# Substitutions in a minibinder against a *Sinosporangium album* AAA domain-containing protein

The binder covered an exposed β-strand edge, its flanking loops and a neighbouring helix on the target, an AAA domain-containing protein from *Sinosporangium album*. In the 73-residue starting design, the first strand paired with that edge, while the helix lay across a largely hydrophobic surface beside it. All structures and binding outcomes described here were predicted computationally, not measured.

Target sequence: MLPSVRTFIFIAGAPGVGKSTTAQLLRDRLDSPLFEFGWIPEFRNTGTRLTTYREDEALAFENLALVAKNYARHGFKNIIITDLEDKRIGELAEVYADYDYALFTLRMKDQGLLRRVC

Starting binder sequence: LRVALAFDIDPKPKGRPPLPPKRVYVLDDGSYVVVDADGRAEHHHRHHHHDNPDEDHIDAMVEVNRRAQAAAQ

Folding the sequences together gives this model.
């Protein structure tokens, strides 16, 4: 078990790179909470008032942050968050400004490495 | 040796801006190379010192991804 801690661990990467599998295995190794963005539901009847995808995504992102920060307030560490939209990765330093974290971005396998190193 | 996996780590301390990012290359033998923002590379193998929280999380990510790839076979 790792003795070091961050409050949050974000796992990012392109679709199909293995984010969810990696996050689930890391959760089991660290015995920590895991939040996948796609797990955040709509808590209302979405057929009664039209909202755009952007509005729905923005509210879910805000709700995820509220719930994940609530776990932090209750003393949980190494709280794993994955499956965020790419634009949200650029917002983490502001949204989670009051918390320490590490962002891991998974990359493609080595077949592209020669063209992508540094 | 060949690179089996790569990932970036972008640490952010509490109440402070993000630190310079690092790139980690996981090699076929299970060791890994950490490249800092200046391009300086450092080779690591299993069970090195863990007084740096990001290094411990890097080790965990390396192990987890190796397990994920093994399970896919």
């Amino acid at each position: 078990m790792l003795p070091s801690v961050r409050t949050f661990i974000f796992i990012a990467g392109a679709p199909g790179v293995g984010k969810s599998t990696t996050a689930q295995l890391l959760r089991d190794r660290l015995d920590s909470p895991l939040f996948e963005f796609g797990w955040i539901p709509e808590f209302r009847n979405t057929g009664t008032r039209l909202t755009t995808y952007r509005e729905d995504e923005a509210l879910a992102f805000e709700n995820l942050a509220l719930v994940a920060k609530n776990y932090a307030r209750h003393g949980f560490k190494n709280i794993i968050i994955t499956d965020l939209e790419d634009k949200r990765i650029g917002e983490l330093a502001e949204v989670y400004a009051d918390y320490d974290y590490a962002l891991f971005t998974l990359r493609m396998k080595d077949q592209g490495l020669l063209r992508r190193v540094c | 040796l060949r690179v089996a996996l790569a990932f970036d780590i972008d640490p952010k301390p509490k109440g402070r801006p993000p630190l310079p990012p690092k790139r980690v290359y996981v090699l076929d033998d299970g060791s890994y190379v950490v490249v800092d923002a200046d391009g300086r590379a450092e080779h690591h193998h299993r069970h090195h010192h863990h007084d740096n929280p990001d290094e411990d999380h890097i080790d965990a990510m390396v192990e987890v991804n190796r397990r994920a790839q093994a399970a896919a076979q």

Each round made substitutions in the running best binder and was compared with it.

## Round 1: p.Lys12Arg + p.Lys14Ser

Binder Lys12, ending the first strand, contacted target Ala93, Ala97 and Tyr101 and hydrogen-bonded to the backbone of Ala97 and Tyr99. Lys14, in the following loop, rested against target Tyr99 and Asp100.

The variant was less likely to bind, by the model, and was discarded. Ser14 added a bond to the target Asp98 backbone, but Arg12 held only Tyr101, and binder Gly15 and Pro18 lost their contacts. A looser hold around target Ala97 may explain the decline, although neither substitution was tested alone.

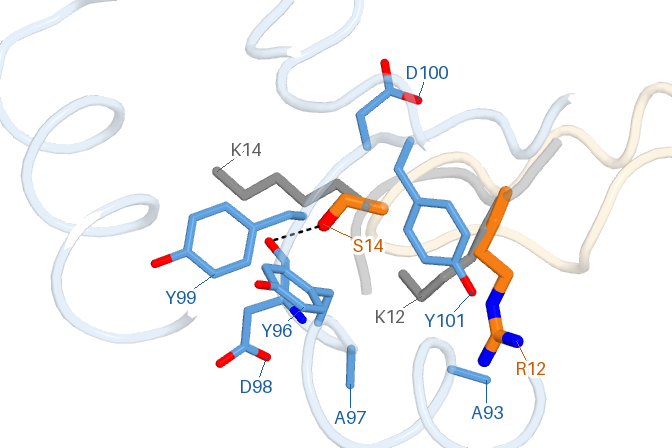
Binder p.Lys12Arg + p.Lys14Ser near target Ala97, Asp98, Tyr99 and Tyr101, with old side chains gray, new ones orange and target residues blue. Here and below, any dashes link polar atoms that lie close in one sampled model; some don't hold up in repeat predictions, and the text doesn't count them.

## Round 2: p.His57Leu

His57, on the binder helix, lay against target Val5, Arg6, Ile9 and Phe104 and hydrogen-bonded to Asn78.

The model rated this design more likely to bind, making it the running best. Leu57 kept contact with target Arg6, Ile9 and Phe104, while the Asn78 bond disappeared, as did one between binder Asn65 and target Thr22. Leucine probably suited this hydrophobic patch better than a polar imidazole.

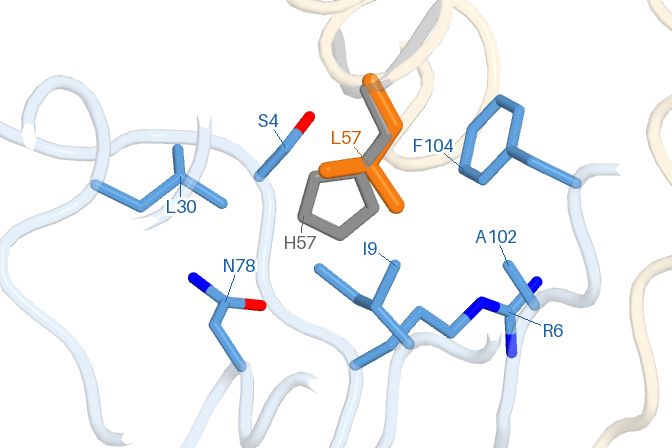
Binder p.His57Leu among target Arg6, Ile9, Asn78 and Phe104.

## Round 3: p.Asp10Gln + p.Pro11Ile

In the binder's first strand, Asp10 contacted and backbone-paired with target Leu103, while Pro11 only grazed target Arg6, Tyr101 and Ala102.

Predicted binding became more likely, and both substitutions were carried forward. Gln10 preserved the pairing, Ile11 settled against target Ala102, and binder Met61 reached the target's own Ile11. Replacing proline with a strand-favoring residue plausibly helped, but its effect could not be separated from that of removing the aspartate.

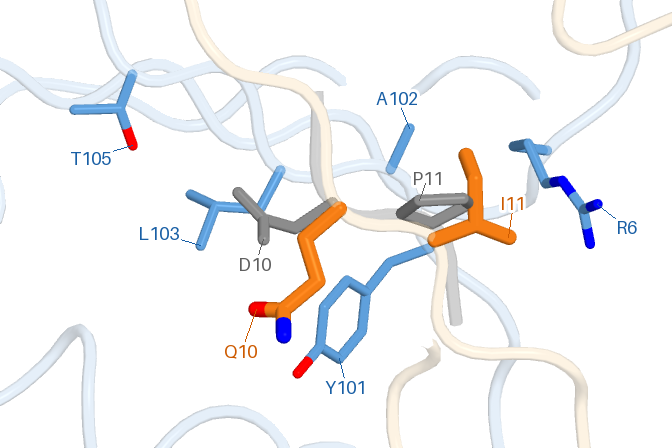
Binder p.Asp10Gln + p.Pro11Ile beside target Tyr101, Ala102 and Leu103.

## Round 4: p.Glu63Asp

Glu63, on the binder helix, made marginal contact with target Arg29. Shortening it left the predicted likelihood of binding about the same, and the running best stood. Asp63 formed a salt bridge with Arg29, but binder Arg67 also came near that positive charge, possibly cancelling the benefit.

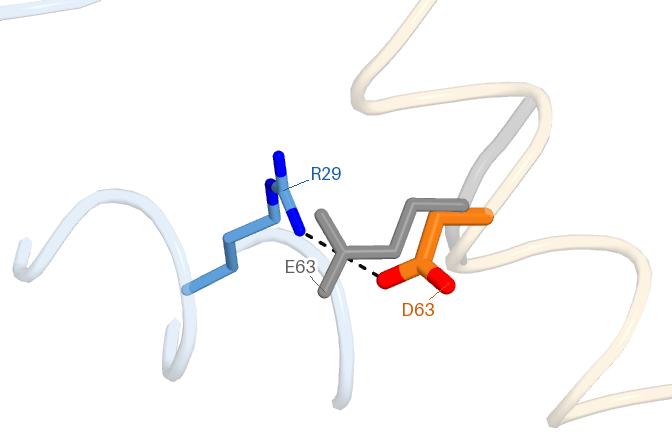
Binder p.Glu63Asp beside target Arg29.

## Round 5: p.Arg40His

Arg40, in the binder's fourth strand, had no persistent target contact. The variant was about as likely to bind, by the model, and was not kept. Binder Tyr25 picked up target Leu113, but His40 remained outside the interface, which probably explains the neutral result.

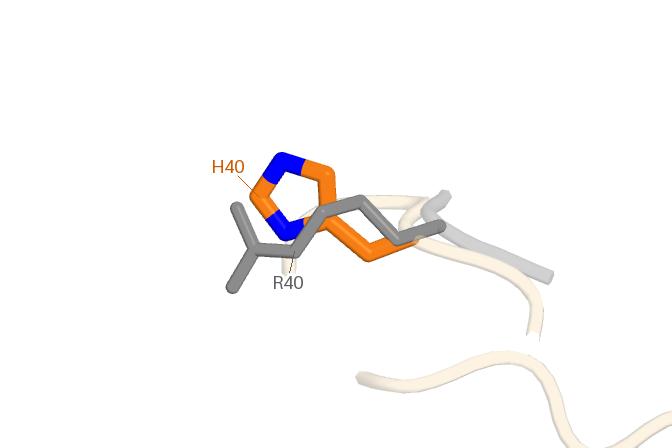
Binder p.Arg40His, with no target residue close enough to draw.

## Round 6: p.Lys12Tyr + p.Val64Tyr

Binder Lys12 bonded to the target backbone at Ala97 and Tyr99, and Val64, on the binder helix, nestled among target Thr22, Leu25, Leu26 and Arg29.

The model judged the pair less likely to bind, so it was dropped. Tyr12 kept the strand pairing but lost lysine's side-chain hydrogen bonds, and Tyr64 no longer touched target Thr22. The missing bonds, the extra bulk between the helices, or both could have been responsible.

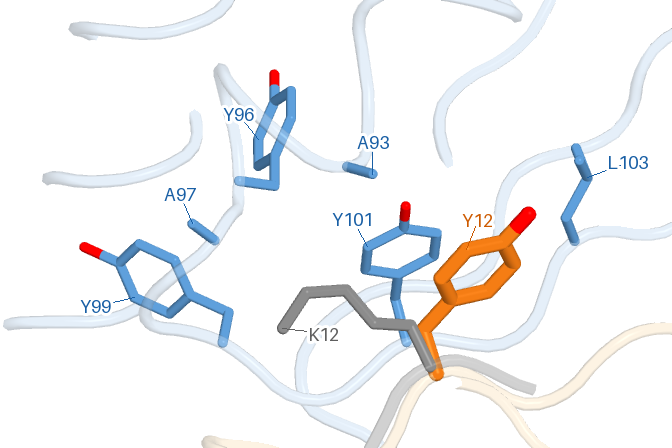
Binder p.Lys12Tyr near target Ala93, Ala97, Tyr99 and Tyr101.

## Round 7: p.Leu5Phe

Leu5, early in the binder's first strand, did not consistently reach the target. The prediction hardly moved, and leucine stayed. Phe5 met target Leu106, but binder Phe7 already covered that residue, so another ring may have added little.

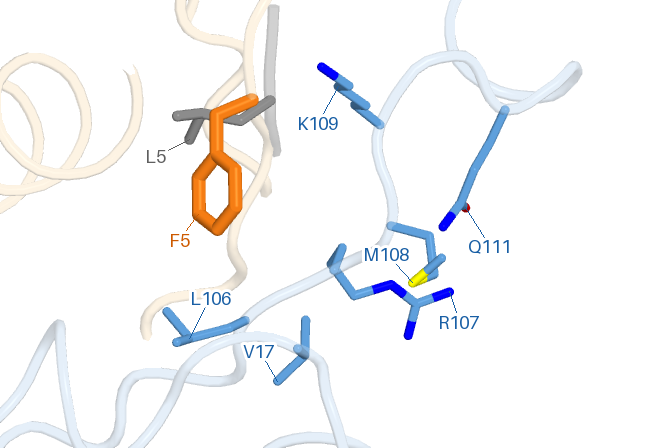
Binder p.Leu5Phe near target Val17, Leu106 and Arg107.

## Round 8: p.Asp8Ser

Asp8, midway along the binder's first strand, paired with the target Thr105 backbone and formed a salt bridge with Arg107.

Modelled binding was neither more nor less likely, and the running best was unchanged. Ser8 kept the pairing without the salt bridge, while binder Arg23 no longer sat close to the like-charged target Arg107. These changes may have offset each other.

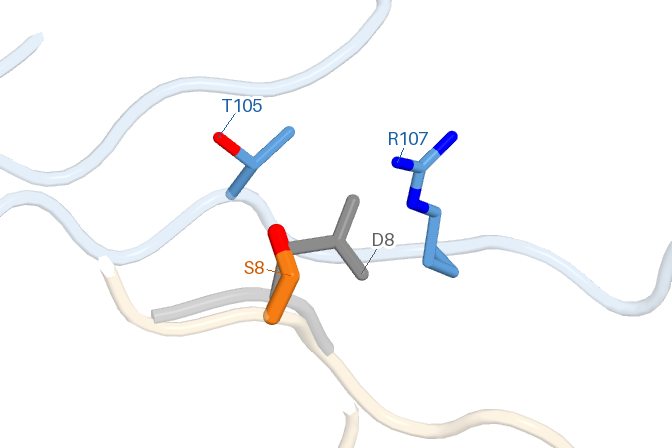
Binder p.Asp8Ser beside target Thr105 and Arg107.

## Round 9: p.Asp8Gln

The same binder aspartate, partner to target Thr105 and Arg107, was replaced with a longer, neutral residue. The model again found binding about equally likely, and Asp8 remained. Like serine, Gln8 kept only the backbone pairing, suggesting that the salt bridge was dispensable.

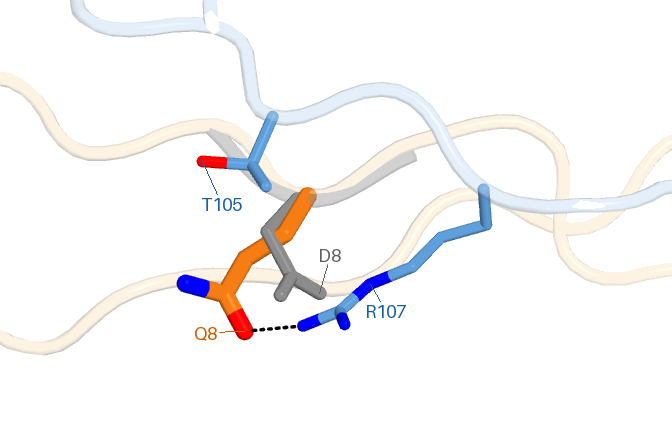
Binder p.Asp8Gln beside target Thr105 and Arg107.

## Round 10: p.Val3Phe

Val3, in the binder's N-terminal loop, brushed target Leu114. Phenylalanine made no clear difference to predicted binding and was not adopted. It reached target Arg115, Arg116 and Val117, but contacts so near a chain end may have been too flexible to matter.

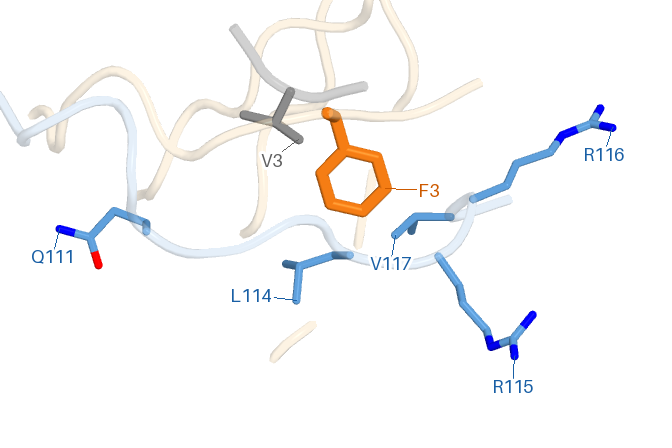
Binder p.Val3Phe near target Leu114, Arg115, Arg116 and Val117.

## Round 11: p.Ala4Val + p.Gln69Met

Binder Ala4, in the first strand, and Gln69, late in the helix, both skimmed target Lys109. By the model, the variant was about as likely to bind as the running best, which stood. Both replacements stayed at the fringe of Lys109, apparently finding little surface to bury.

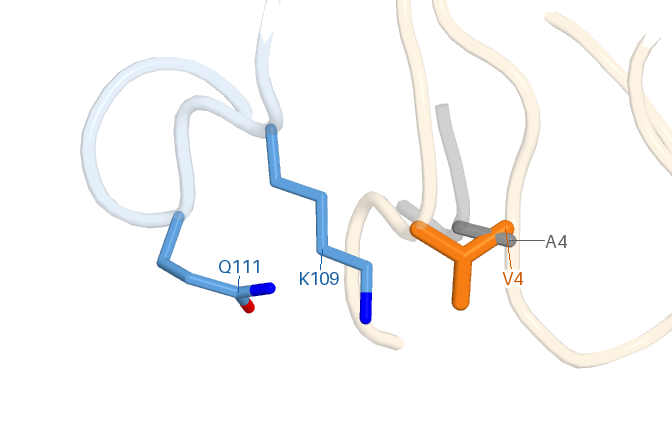
Binder p.Ala4Val near target Lys109 and Gln111.

## Round 12: p.Ala4Thr + p.Tyr25Lys

Binder Ala4 lightly touched target Lys109. Tyr25, in the second strand, lay against target Val117, although its partner varied between predictions.

The computed likelihood of binding held steady, and neither substitution was kept. Thr4 remained marginal and Lys25 made no lasting contact, suggesting that the target's C-terminal segment contributed little.

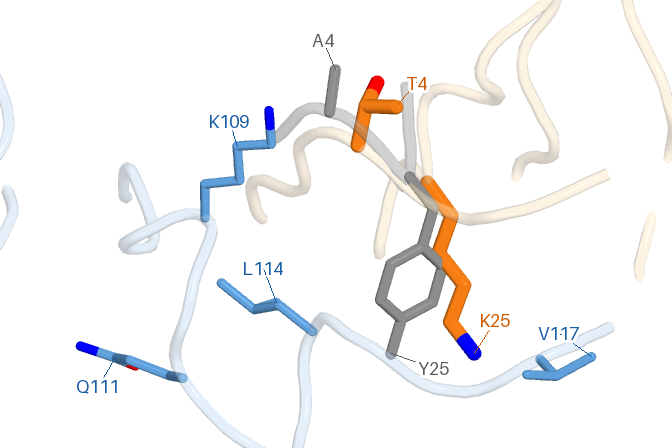
Binder p.Ala4Thr + p.Tyr25Lys near target Lys109, Gln111, Leu114 and Val117.

## Round 13: p.Asn65Arg

Asn65, on the binder helix, scarcely reached target Thr22 and Leu106.

With arginine, the design was more likely to bind, by the model, and became the running best. Arg65 lay against both residues and hydrogen-bonded to target Thr22 and the Val17 backbone, while binder Glu63 gained contact with target Arg29. The longer polar side chain probably spanned a gap that asparagine filled poorly.

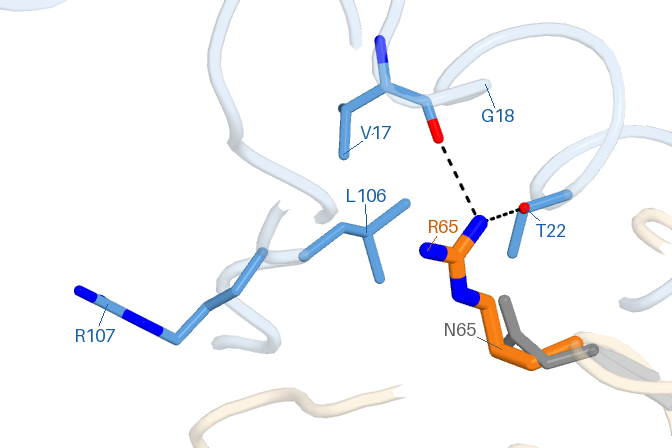
Binder p.Asn65Arg among target Val17, Thr22 and Leu106.

## Round 14: p.Arg23Gly + p.Ala60Lys

Arg23, in the binder's second strand, leaned on target Arg107 despite their like charges. Ala60, on the binder helix, sat against target Arg29.

The model found this variant far less likely to bind, and it was discarded. Lys60 put positive charge beside target Arg29, and the binder shifted: its Ala6 lost pairing with target Arg107, its Phe7 left target Phe104 and Leu106, and its Val24 paired with target Leu103. Crowding and repulsion from lysine, or a sheet loosened by glycine, could each have caused this.

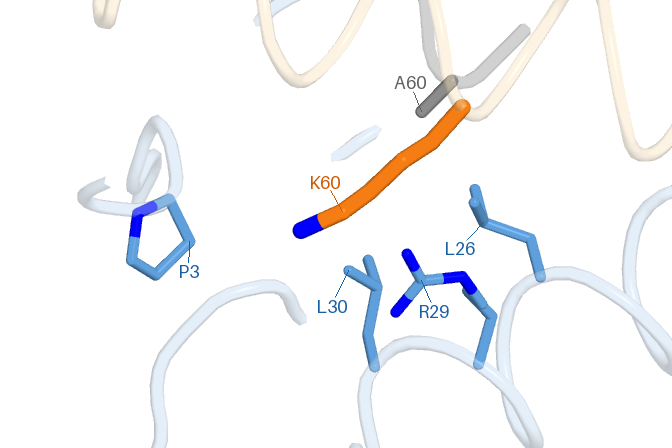
Binder p.Ala60Lys near target Leu26, Arg29 and Leu30.

## Round 15: p.Ala6Tyr

Ala6, in the binder's first strand, was backbone-paired with target Arg107. Predicted binding was essentially unchanged, so alanine stayed. Tyr6 kept the pairing, contacted target Arg107 and Lys109, and bonded to the Met108 backbone. The contacts did not explain why no gain followed.

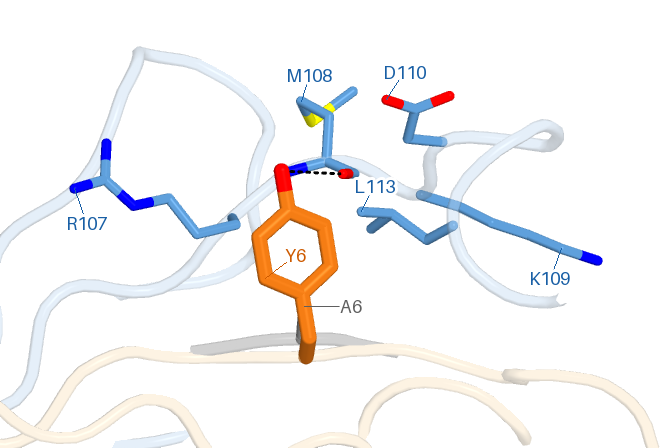
Binder p.Ala6Tyr beside target Arg107, Met108 and Lys109.

## Round 16: p.Lys12Arg + p.Tyr25Arg

Binder Lys12 held the target backbone at Ala97 and Tyr99, while binder Tyr25 now rested on target Leu114.

The variant was no more or less likely to bind, by the model, and was set aside. Arg25 formed a salt bridge with target Asp110. Unlike in round 1, Arg12 bonded to the target backbone at Tyr96, Ala97 and Tyr99. Those bonds may have mattered more than lysine itself, though compensation by Arg25 could not be excluded.

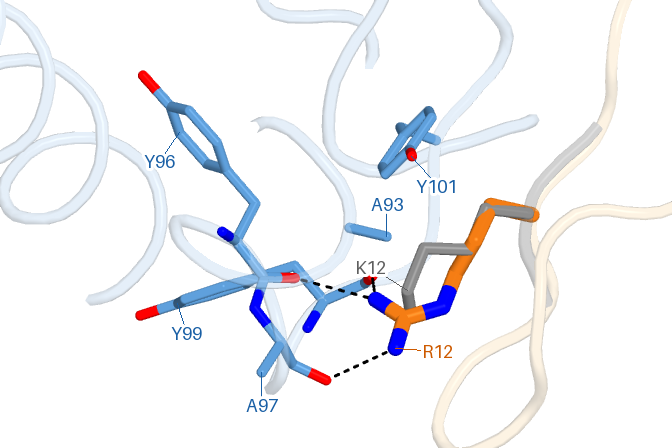
Binder p.Lys12Arg near target Tyr96, Ala97, Tyr99 and Tyr101.

## Round 17: p.Arg65Gln

Arg65, on the binder helix, engaged target Val17, Thr22 and Leu106. The model rated glutamine about equally likely to support binding, and arginine was retained. Gln65 kept the Thr22 hydrogen bond and Leu106 contact, suggesting that these, more than the charge or the Val17 bond, underlay the gain in round 13.

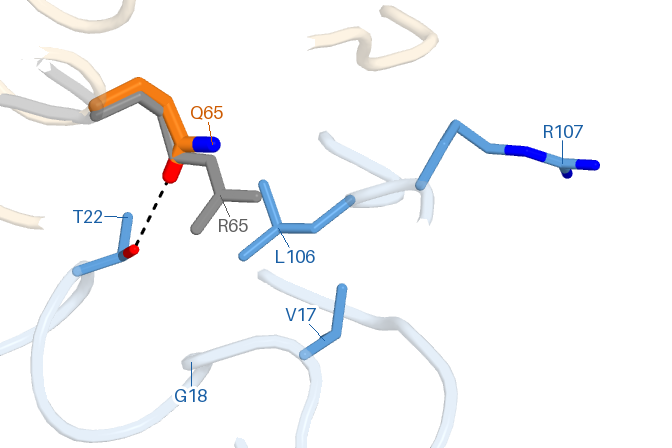
Binder p.Arg65Gln among target Val17, Thr22 and Leu106.

## The overall best design and what the predictions favored

The best design came from round 13 and carried p.Asp10Gln + p.Pro11Ile + p.His57Leu + p.Asn65Arg. By the model, it was far more likely to bind than the starting design, and its interface was predicted with confidence.

Final binder sequence: LRVALAFDIQIKPKGRPPLPPKRVYVLDDGSYVVVDADGRAEHHHRHHHHDNPDEDLIDAMVEVRRRAQAAAQ

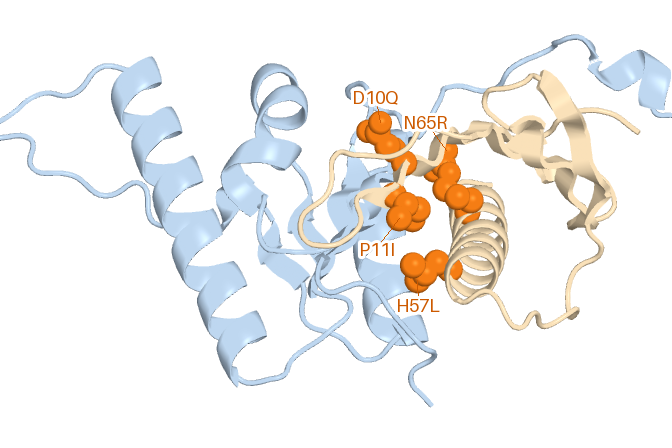
The whole final complex, with the target pale blue, the binder pale orange and side chains that differ from the start as orange spheres.

The predictions favored a binder strand whose positions 6, 8, 10 and 12 paired with the target backbone from Arg107 to Tyr101. Side chains at 6 and 8 could vary, while glutamine and isoleucine together were preferred to aspartate and proline at 10 and 11. Position 12 appeared to need a long hydrogen-bond donor, such as lysine, reaching the target loop at Ala97 and Tyr99.

Hydrophobic binder residues Phe7, Ile9, Leu57 and Met61 surrounded target Phe104, though only position 57 was varied. At 65, the predictions favored a polar side chain long enough to reach target Thr22 and Leu106, either arginine or glutamine. Extra peripheral contacts brought no predicted gain.

The changes to avoid, each seen only in paired substitutions, were losing the loop hydrogen bonds from position 12, putting glycine at 23, and replacing the binder's compact Ala60 or Val64 with a bulky or positive residue beside target Arg29.